Biochemist: The target is bacterial glutaminyl-tRNA synthetase, with this sequence: MKKLLFIFLFAIIASCSNSAEKTFITKASCGQCQFGIDSQKGCDLALKIDDKAYFVDGAKIDDFGDAHDKNIGLCNVIRKVSVTGKIENNRFKASAIKIVE

The starting minibinder is: SLIEFIAILIILQEIQFKMLFQKISDQEANLRRSYSILMEDPEQSEEIQKEIKKVEEAKKILKILRRFLEEQEKEFQEFKKEFEEYAAKVLQ

This is the structural model for those sequences.
């Protein structure tokens, strides 16, 4: 009885964790220009996670200043970010992105 | 039957353990990579140092969670073994 109840509770916890968002540091830049994604044209915000790049939903490349700036623009440079979100459908669903340095 | 129902729940529980361990492993890899990226900066600004501390704390918490889940899986495997022995006796 006690072990069966424990199994049910554990299954509930596992179901909740399937939707859990994760917070970590990664590199952000233009997916096309800096990470070599050729599935769409333009200069769109992407993250490089574990040697794979994902376009971002929930933020735009222009949210982080002038994207075309030579020194800080994400079309031209790769910058460190703290992100919160999850990967769905080969895209990163961001609830938060913050430049670190 | 009740035995068949419990056997199905055991299968589902094994899948859930595998999914949880995979999620923990994925985040452990994320945090290792986070640490590497933050350590690339030879001038560790106050902001970078703060982020390193956050990553270190998150790694500690994840290690505790992994250990907890390993203990729970061990108890589950003991329960599964007992159930399989019981089911074998009943169905003979």
């Amino acid at each position: 009885m006690k072990k069966l109840l424990f199994i049910f509770l554990f299954a509930i916890i596992a179901s909740c964790s399937n939707s859990a968002e994760k917070t970590f540091i990664t590199k952000a830049s233009c997916g096309q220009c800096q990470f070599g994604i050729d599935s769409q044209k333009g200069c769109d915000l992407a993250l490089k996670i574990d040697d794979k790049a994902y376009f971002v939903d929930g933020a735009k490349i222009d949210d982080f200043g002038d994207a075309h700036d030579k020194n800080i623009g994400l079309c031209n440079v790769i910058r460190k970010v703290s992100v919160t979100g999850k990967i769905e459908n080969n895209r990163f669903k961001a609830s938060a992105i913050k430049i670190v340095e | 039957s009740l035995i068949e129902f419990i056997a199905i729940l055991i299968i589902l529980q094994e899948i859930q353990f595998k999914m949880l361990f995979q999620k923990i492993s994925d985040q452990e890899a994320n945090l290792r990579r986070s640490y590497s990226i933050l350590m690339e900066d030879p001038e560790q600004s106050e902001e970078i140092q703060k982020e390193i501390k956050k990553v270190e704390e998150a790694k500690k918490i994840l290690k505790i969670l992994r250990r907890f889940l390993e203990e729970q899986e061990k108890e589950f495997q003991e329960f599964k073994k007992e159930f399989e022995e019981y089911a074998a006796k009943v169905l003979q």

Structural biologist: All structures and effects on binding here come from computed models of the complex, not from measurements.

Biochemist: What does E47R/L69F do to the binder?

Structural biologist: Predicted affinity falls sharply. Both positions are in helix 2, where E47 rests against target V100 and L69 against target F10. The candidate cannot be placed reliably, so the charge reversal and the larger ring are both suspects.

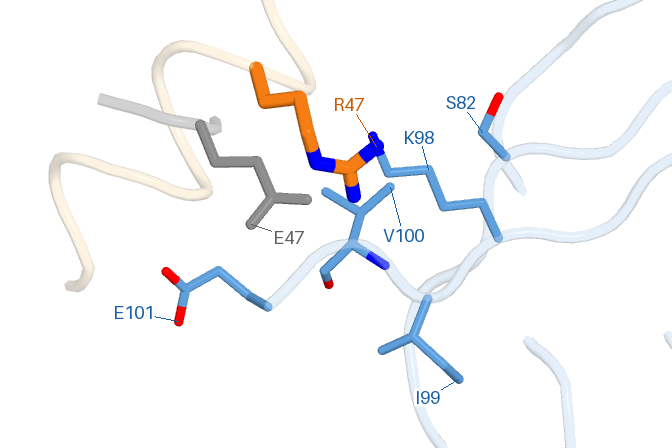
E47R is overlaid on the parent pose near target K98, V100 and E101, with the old side chain gray, the new one orange and target residues blue. These views use one predicted model apiece and draw its polar contacts as dashes; a bond that most other predictions lack is treated as absent in the text.

Biochemist: And Q16V/K23F/E47Q?

Structural biologist: Predicted affinity falls. In the parent sequence, Q16 in helix 1 meets target A14, K23 grazes target S17, N18 and K22, and E47 meets target V100. No dependable pose shows what their replacements do.

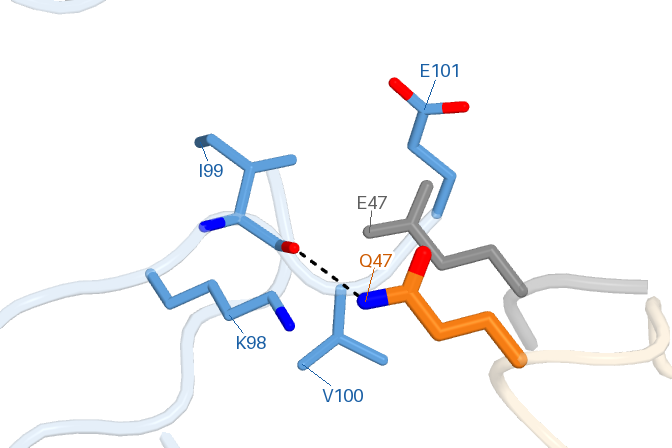
E47Q is shown with target K98, I99, V100 and E101.

Biochemist: How does Q13K/K23Q/S34D fare?

Structural biologist: It lowers predicted affinity. Binder position 13 trades target F10 for I7, Q23 only brushes target N18, and D34 retains serine's hydrogen bond to the target I25 backbone. New contacts form elsewhere, but binder Q27 and N30 let go of the target strand from K22 to F24, which may outweigh them.

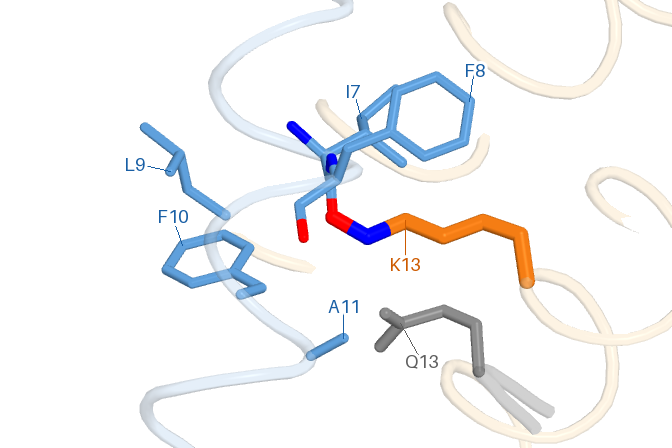
Q13K is shown with target I7 through A11.

Biochemist: What about L2M/L20M/K60E?

Structural biologist: Predicted affinity drops. Binder positions 2 and 60 have no stable target contact before or after, while M20 loses leucine's packing against target F10. The binder shifts and its Q27 again leaves target K22 and T23, though no single edit can be blamed.

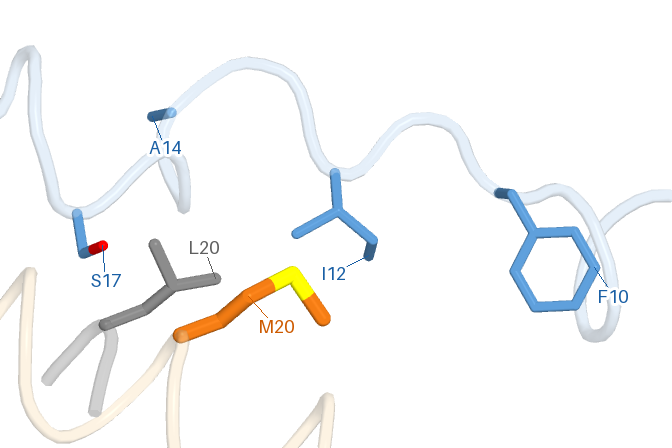
L20M appears with target F10, I12, A14 and S17.

Biochemist: What happens with F17A alone?

Structural biologist: Predicted affinity rises, and this candidate becomes the parent sequence. Phenylalanine and alanine at this helix 1 position both touch target F10, so the contacts don't explain the gain. Perhaps a methyl group is easier to accommodate than a ring.

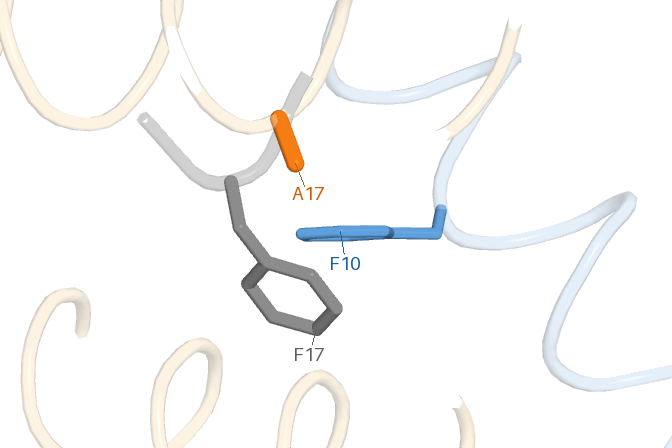
F17A is shown beside target F10.

Biochemist: And E82Y?

Structural biologist: Predicted affinity falls steeply. E82 in helix 2 forms a salt bridge with target K3, whereas the neutral tyrosine finds no lasting partner. The pose also moves, taking binder L69 off target F10 and bringing binder D41 near the like charge of target E101, which may add to the cost.

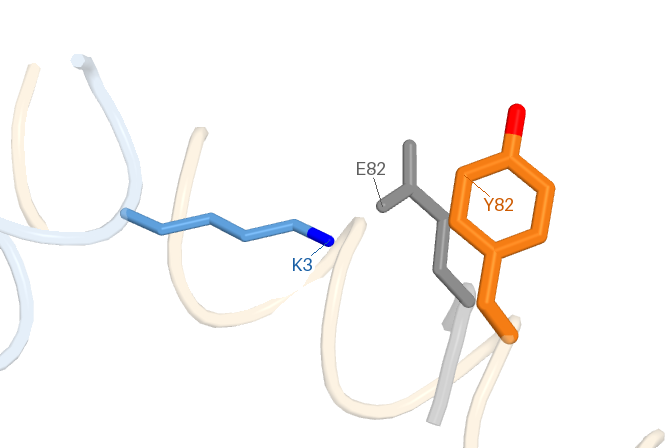
E82Y is shown with target K3.

Biochemist: How about Q13F/D26Y/S34W?

Structural biologist: There is a large fall in predicted affinity, and no trustworthy pose. Aromatic rings replace Q13 against target F10, D26 at the edge of target K22, and S34 against target I25. Tryptophan may be too bulky where serine bonds to the backbone, but its effect is not isolated.

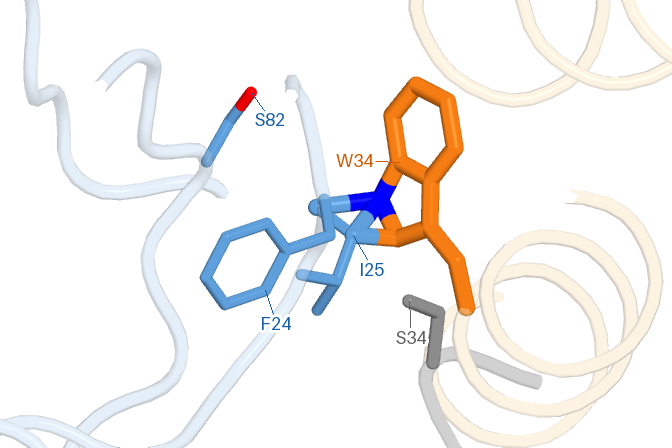
S34W appears with target F24, I25 and S82.

Biochemist: What does A17F/R33K/I64K do?

Structural biologist: Predicted affinity falls a long way. K33 keeps arginine's salt bridge to target D50 but not its packing, the restored F17 has no steady hold on target F10, and binder position 64 stays off the interface. In the shifted pose, binder Q27 also loses target K22 and T23.

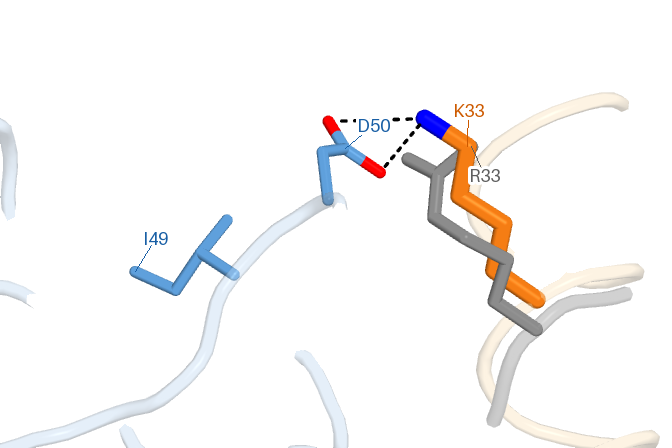
R33K is shown with target I49 and D50.

Biochemist: And L20M/R33H/E78Q?

Structural biologist: Predicted affinity drops sharply, with the placement uncertain. Binder L20 only skims the target and E78 has no regular partner, but R33 pairs with target D50. Histidine, shorter and mostly neutral, would probably replace that salt bridge poorly, though the other edits may contribute.

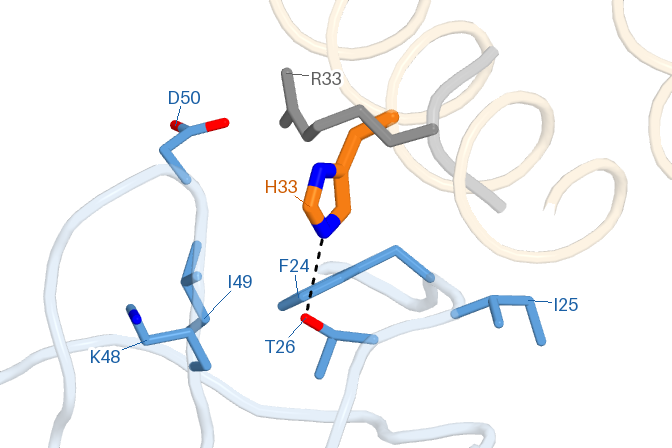
R33H appears among target F24, I25, I49 and D50.

Biochemist: What comes of L31R/S34G/E75D?

Structural biologist: A steep fall in predicted affinity, without a reliable pose. L31 and E75 only brush target T23 and F6, respectively, while S34 bonds to the target I25 backbone. Glycine removes the hydroxyl and tends to loosen helices, which is one plausible cause.

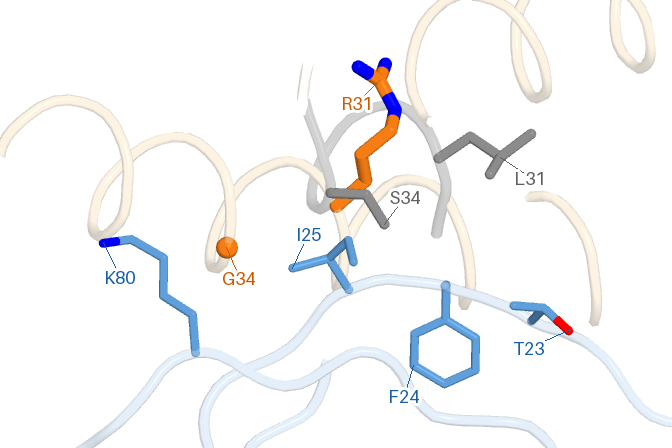
S34G and L31R are overlaid on the parent pose near target T23, F24, I25 and K80.

Biochemist: How does Q13E/S36Y fare?

Structural biologist: Predicted affinity rises, so both helix 1 edits join F17A in the parent sequence. Position 13 moves from target F10 to F8, while Y36, like the serine, makes no consistent contact. As the pose adjusts, binder E40 loses its salt bridge to target K27 and binder D41 gains one to target K80. That exchange may help, but neither edit can take sole credit.

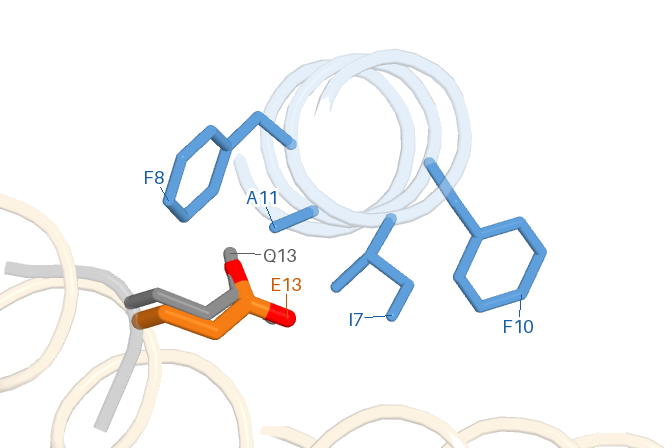
Q13E is shown with target I7, F8, F10 and A11.

Biochemist: What about Q16G/Q27D?

Structural biologist: Predicted affinity falls heavily. Binder position 16 goes from no stable contact to grazing target I13. Q27 lies against target K22 and bonds to the target T23 backbone; the shorter D27 offers only a salt bridge to K22. The binder shifts, and its N30 comes off target F24.

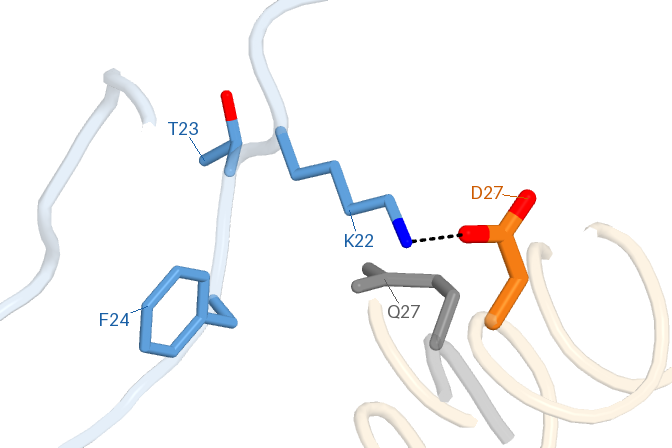
Q27D appears with target K22, T23 and F24.

Biochemist: And Q27D/N30M?

Structural biologist: This candidate lowers predicted affinity. D27 both packs and pairs with target K22, and M30 reaches K22 while keeping asparagine's contact with target F24. Yet the bond to the target T23 backbone is missing, and binder D41 parts from target K80. Added salt bridges apparently don't compensate.

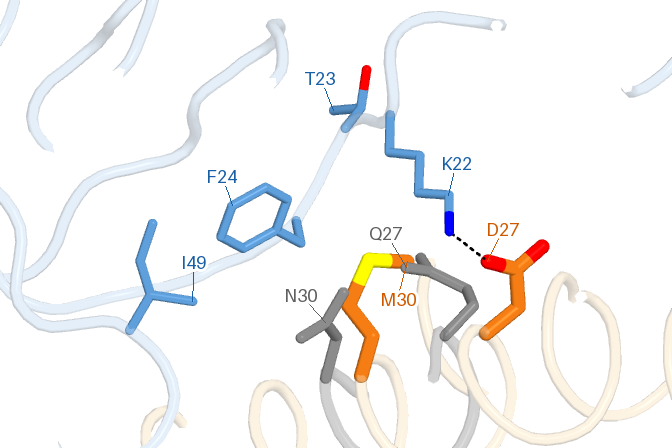
N30M and Q27D are shown with target K22, T23, F24 and I49.

Biochemist: What does L31G/E75F do?

Structural biologist: Predicted affinity plunges, and the pose is unresolved. L31 only brushes target T23 and E75 has no steady partner, so the contacts explain little. Glycine might destabilize helix 1.

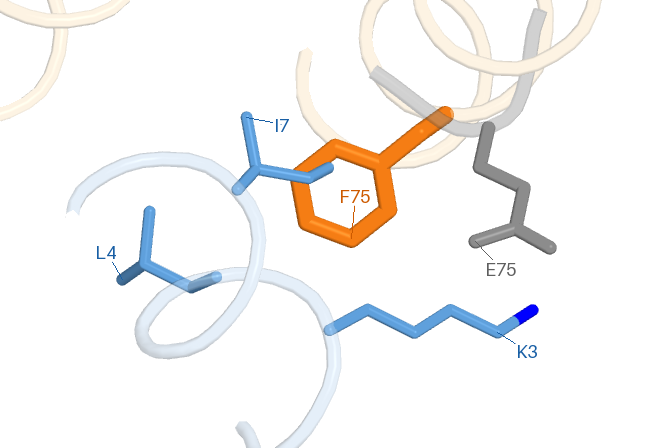
E75F is overlaid on the parent pose near target K3, L4 and I7.

Biochemist: How about L12A/Q16G/K23E?

Structural biologist: Predicted affinity rises, and all three edits enter the parent sequence. Binder positions 12 and 16 hold no lasting contact either way. Position 23 exchanges a hydrogen bond to the target N18 backbone for a salt bridge with target K22. Putting an acid beside that lysine plausibly helps, and here binder Q27 keeps its backbone bond, but the edits are not tested separately.

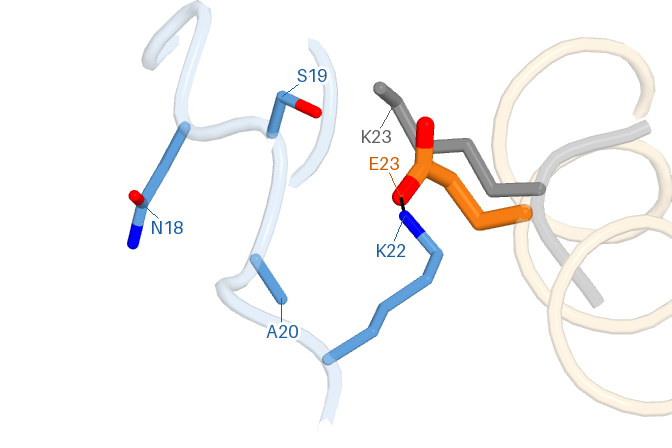
K23E appears with target N18, S19, A20 and K22.

Biochemist: And L38V/E47N?

Structural biologist: Predicted affinity falls sharply. L38 sits against target I25, while E47 contacts target V100 and E101 and bonds to the latter's backbone. Both replacements are shorter and may not reach, though there is no convincing pose to check.

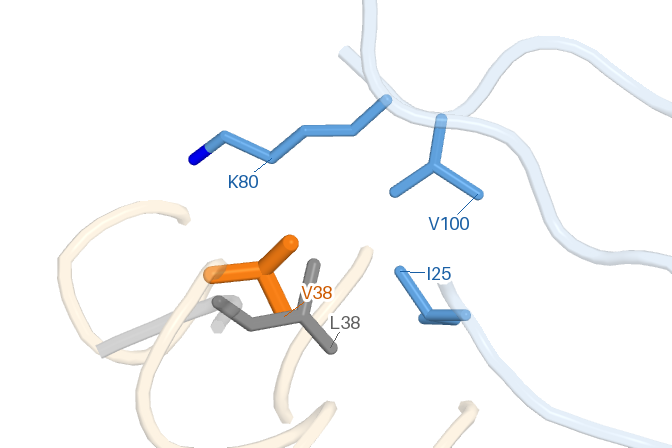
L38V is shown with target I25, K80 and V100.

Biochemist: What happens with D41W?

Structural biologist: This single edit greatly lowers predicted affinity and leaves the placement uncertain. D41, in the loop between the helices, lies against target K80 and forms a salt bridge with it. Tryptophan removes the charge and adds bulk, and either could be responsible.

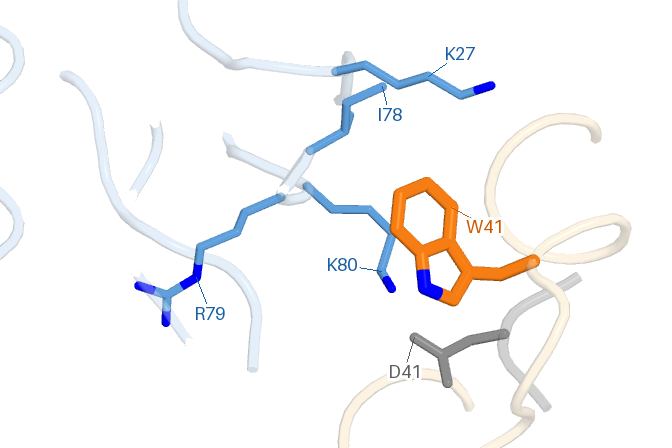
D41W appears with target K27, I78, R79 and K80.

Biochemist: How does E23W/Q27S fare?

Structural biologist: Predicted affinity falls steeply. W23 leans on target A20 and K22 but gives up the salt bridge, while S27 scarcely reaches K22 and loses the target T23 backbone bond. Binder E13 and A17 gain contacts with target F10, apparently too little to make up for this.

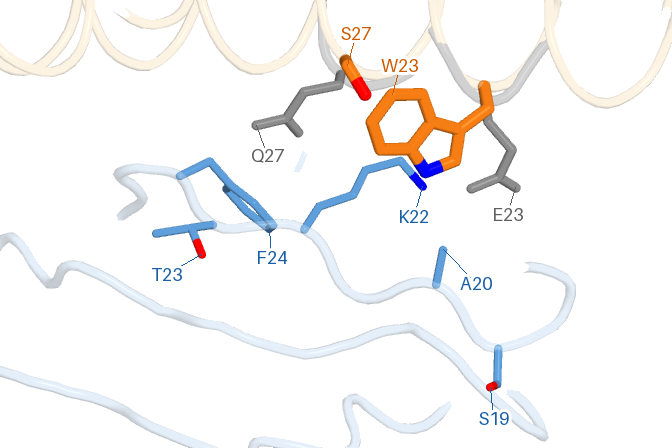
E23W and Q27S are shown with target A20, K22, T23 and F24.

Biochemist: Which design is best overall?

Structural biologist: The one carrying L12A/Q13E/Q16G/F17A/K23E/S36Y. Its predicted affinity is far above the starting design's, and its interface is modelled with confidence.

Its sequence is: SLIEFIAILIIAEEIGAKMLFQEISDQEANLRRSYYILMEDPEQSEEIQKEIKKVEEAKKILKILRRFLEEQEKEFQEFKKEFEEYAAKVLQ

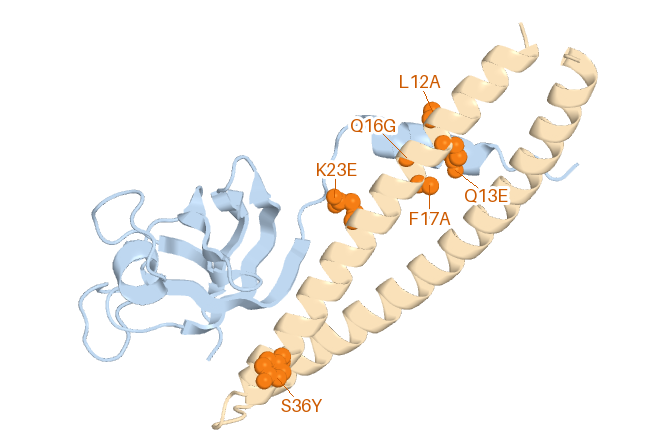
The final complex shows the target in pale blue and the binder in pale orange, with side chains that differ from the start as orange spheres.

Biochemist: So what does this target want from a binder?

Structural biologist: The predictions favor a helix laid along the target strand from K22 to K27. Binder Q27 and S34 supply polar side chains that bond to the backbone of target T23 and I25, N30 rests on target F24, and the aliphatic I37 and L38 cover target I25. Around these sit complementary charges: acids at binder positions 23 and 41 for target K22 and K80, and arginine at 33 for target D50. In helix 2, E47, I48 and E51 hold the target's end at V100 and E101. Binder E13 meets target F8, and alanine is preferred over phenylalanine at 17.

The clearest things to avoid are tryptophan at binder position 41 and tyrosine at 82, each in place of an acid. Candidates that shorten Q27 or L38, replace R33, S34 or E47, or put glycine at 31 also lose predicted affinity, although those lessons rest on combined edits.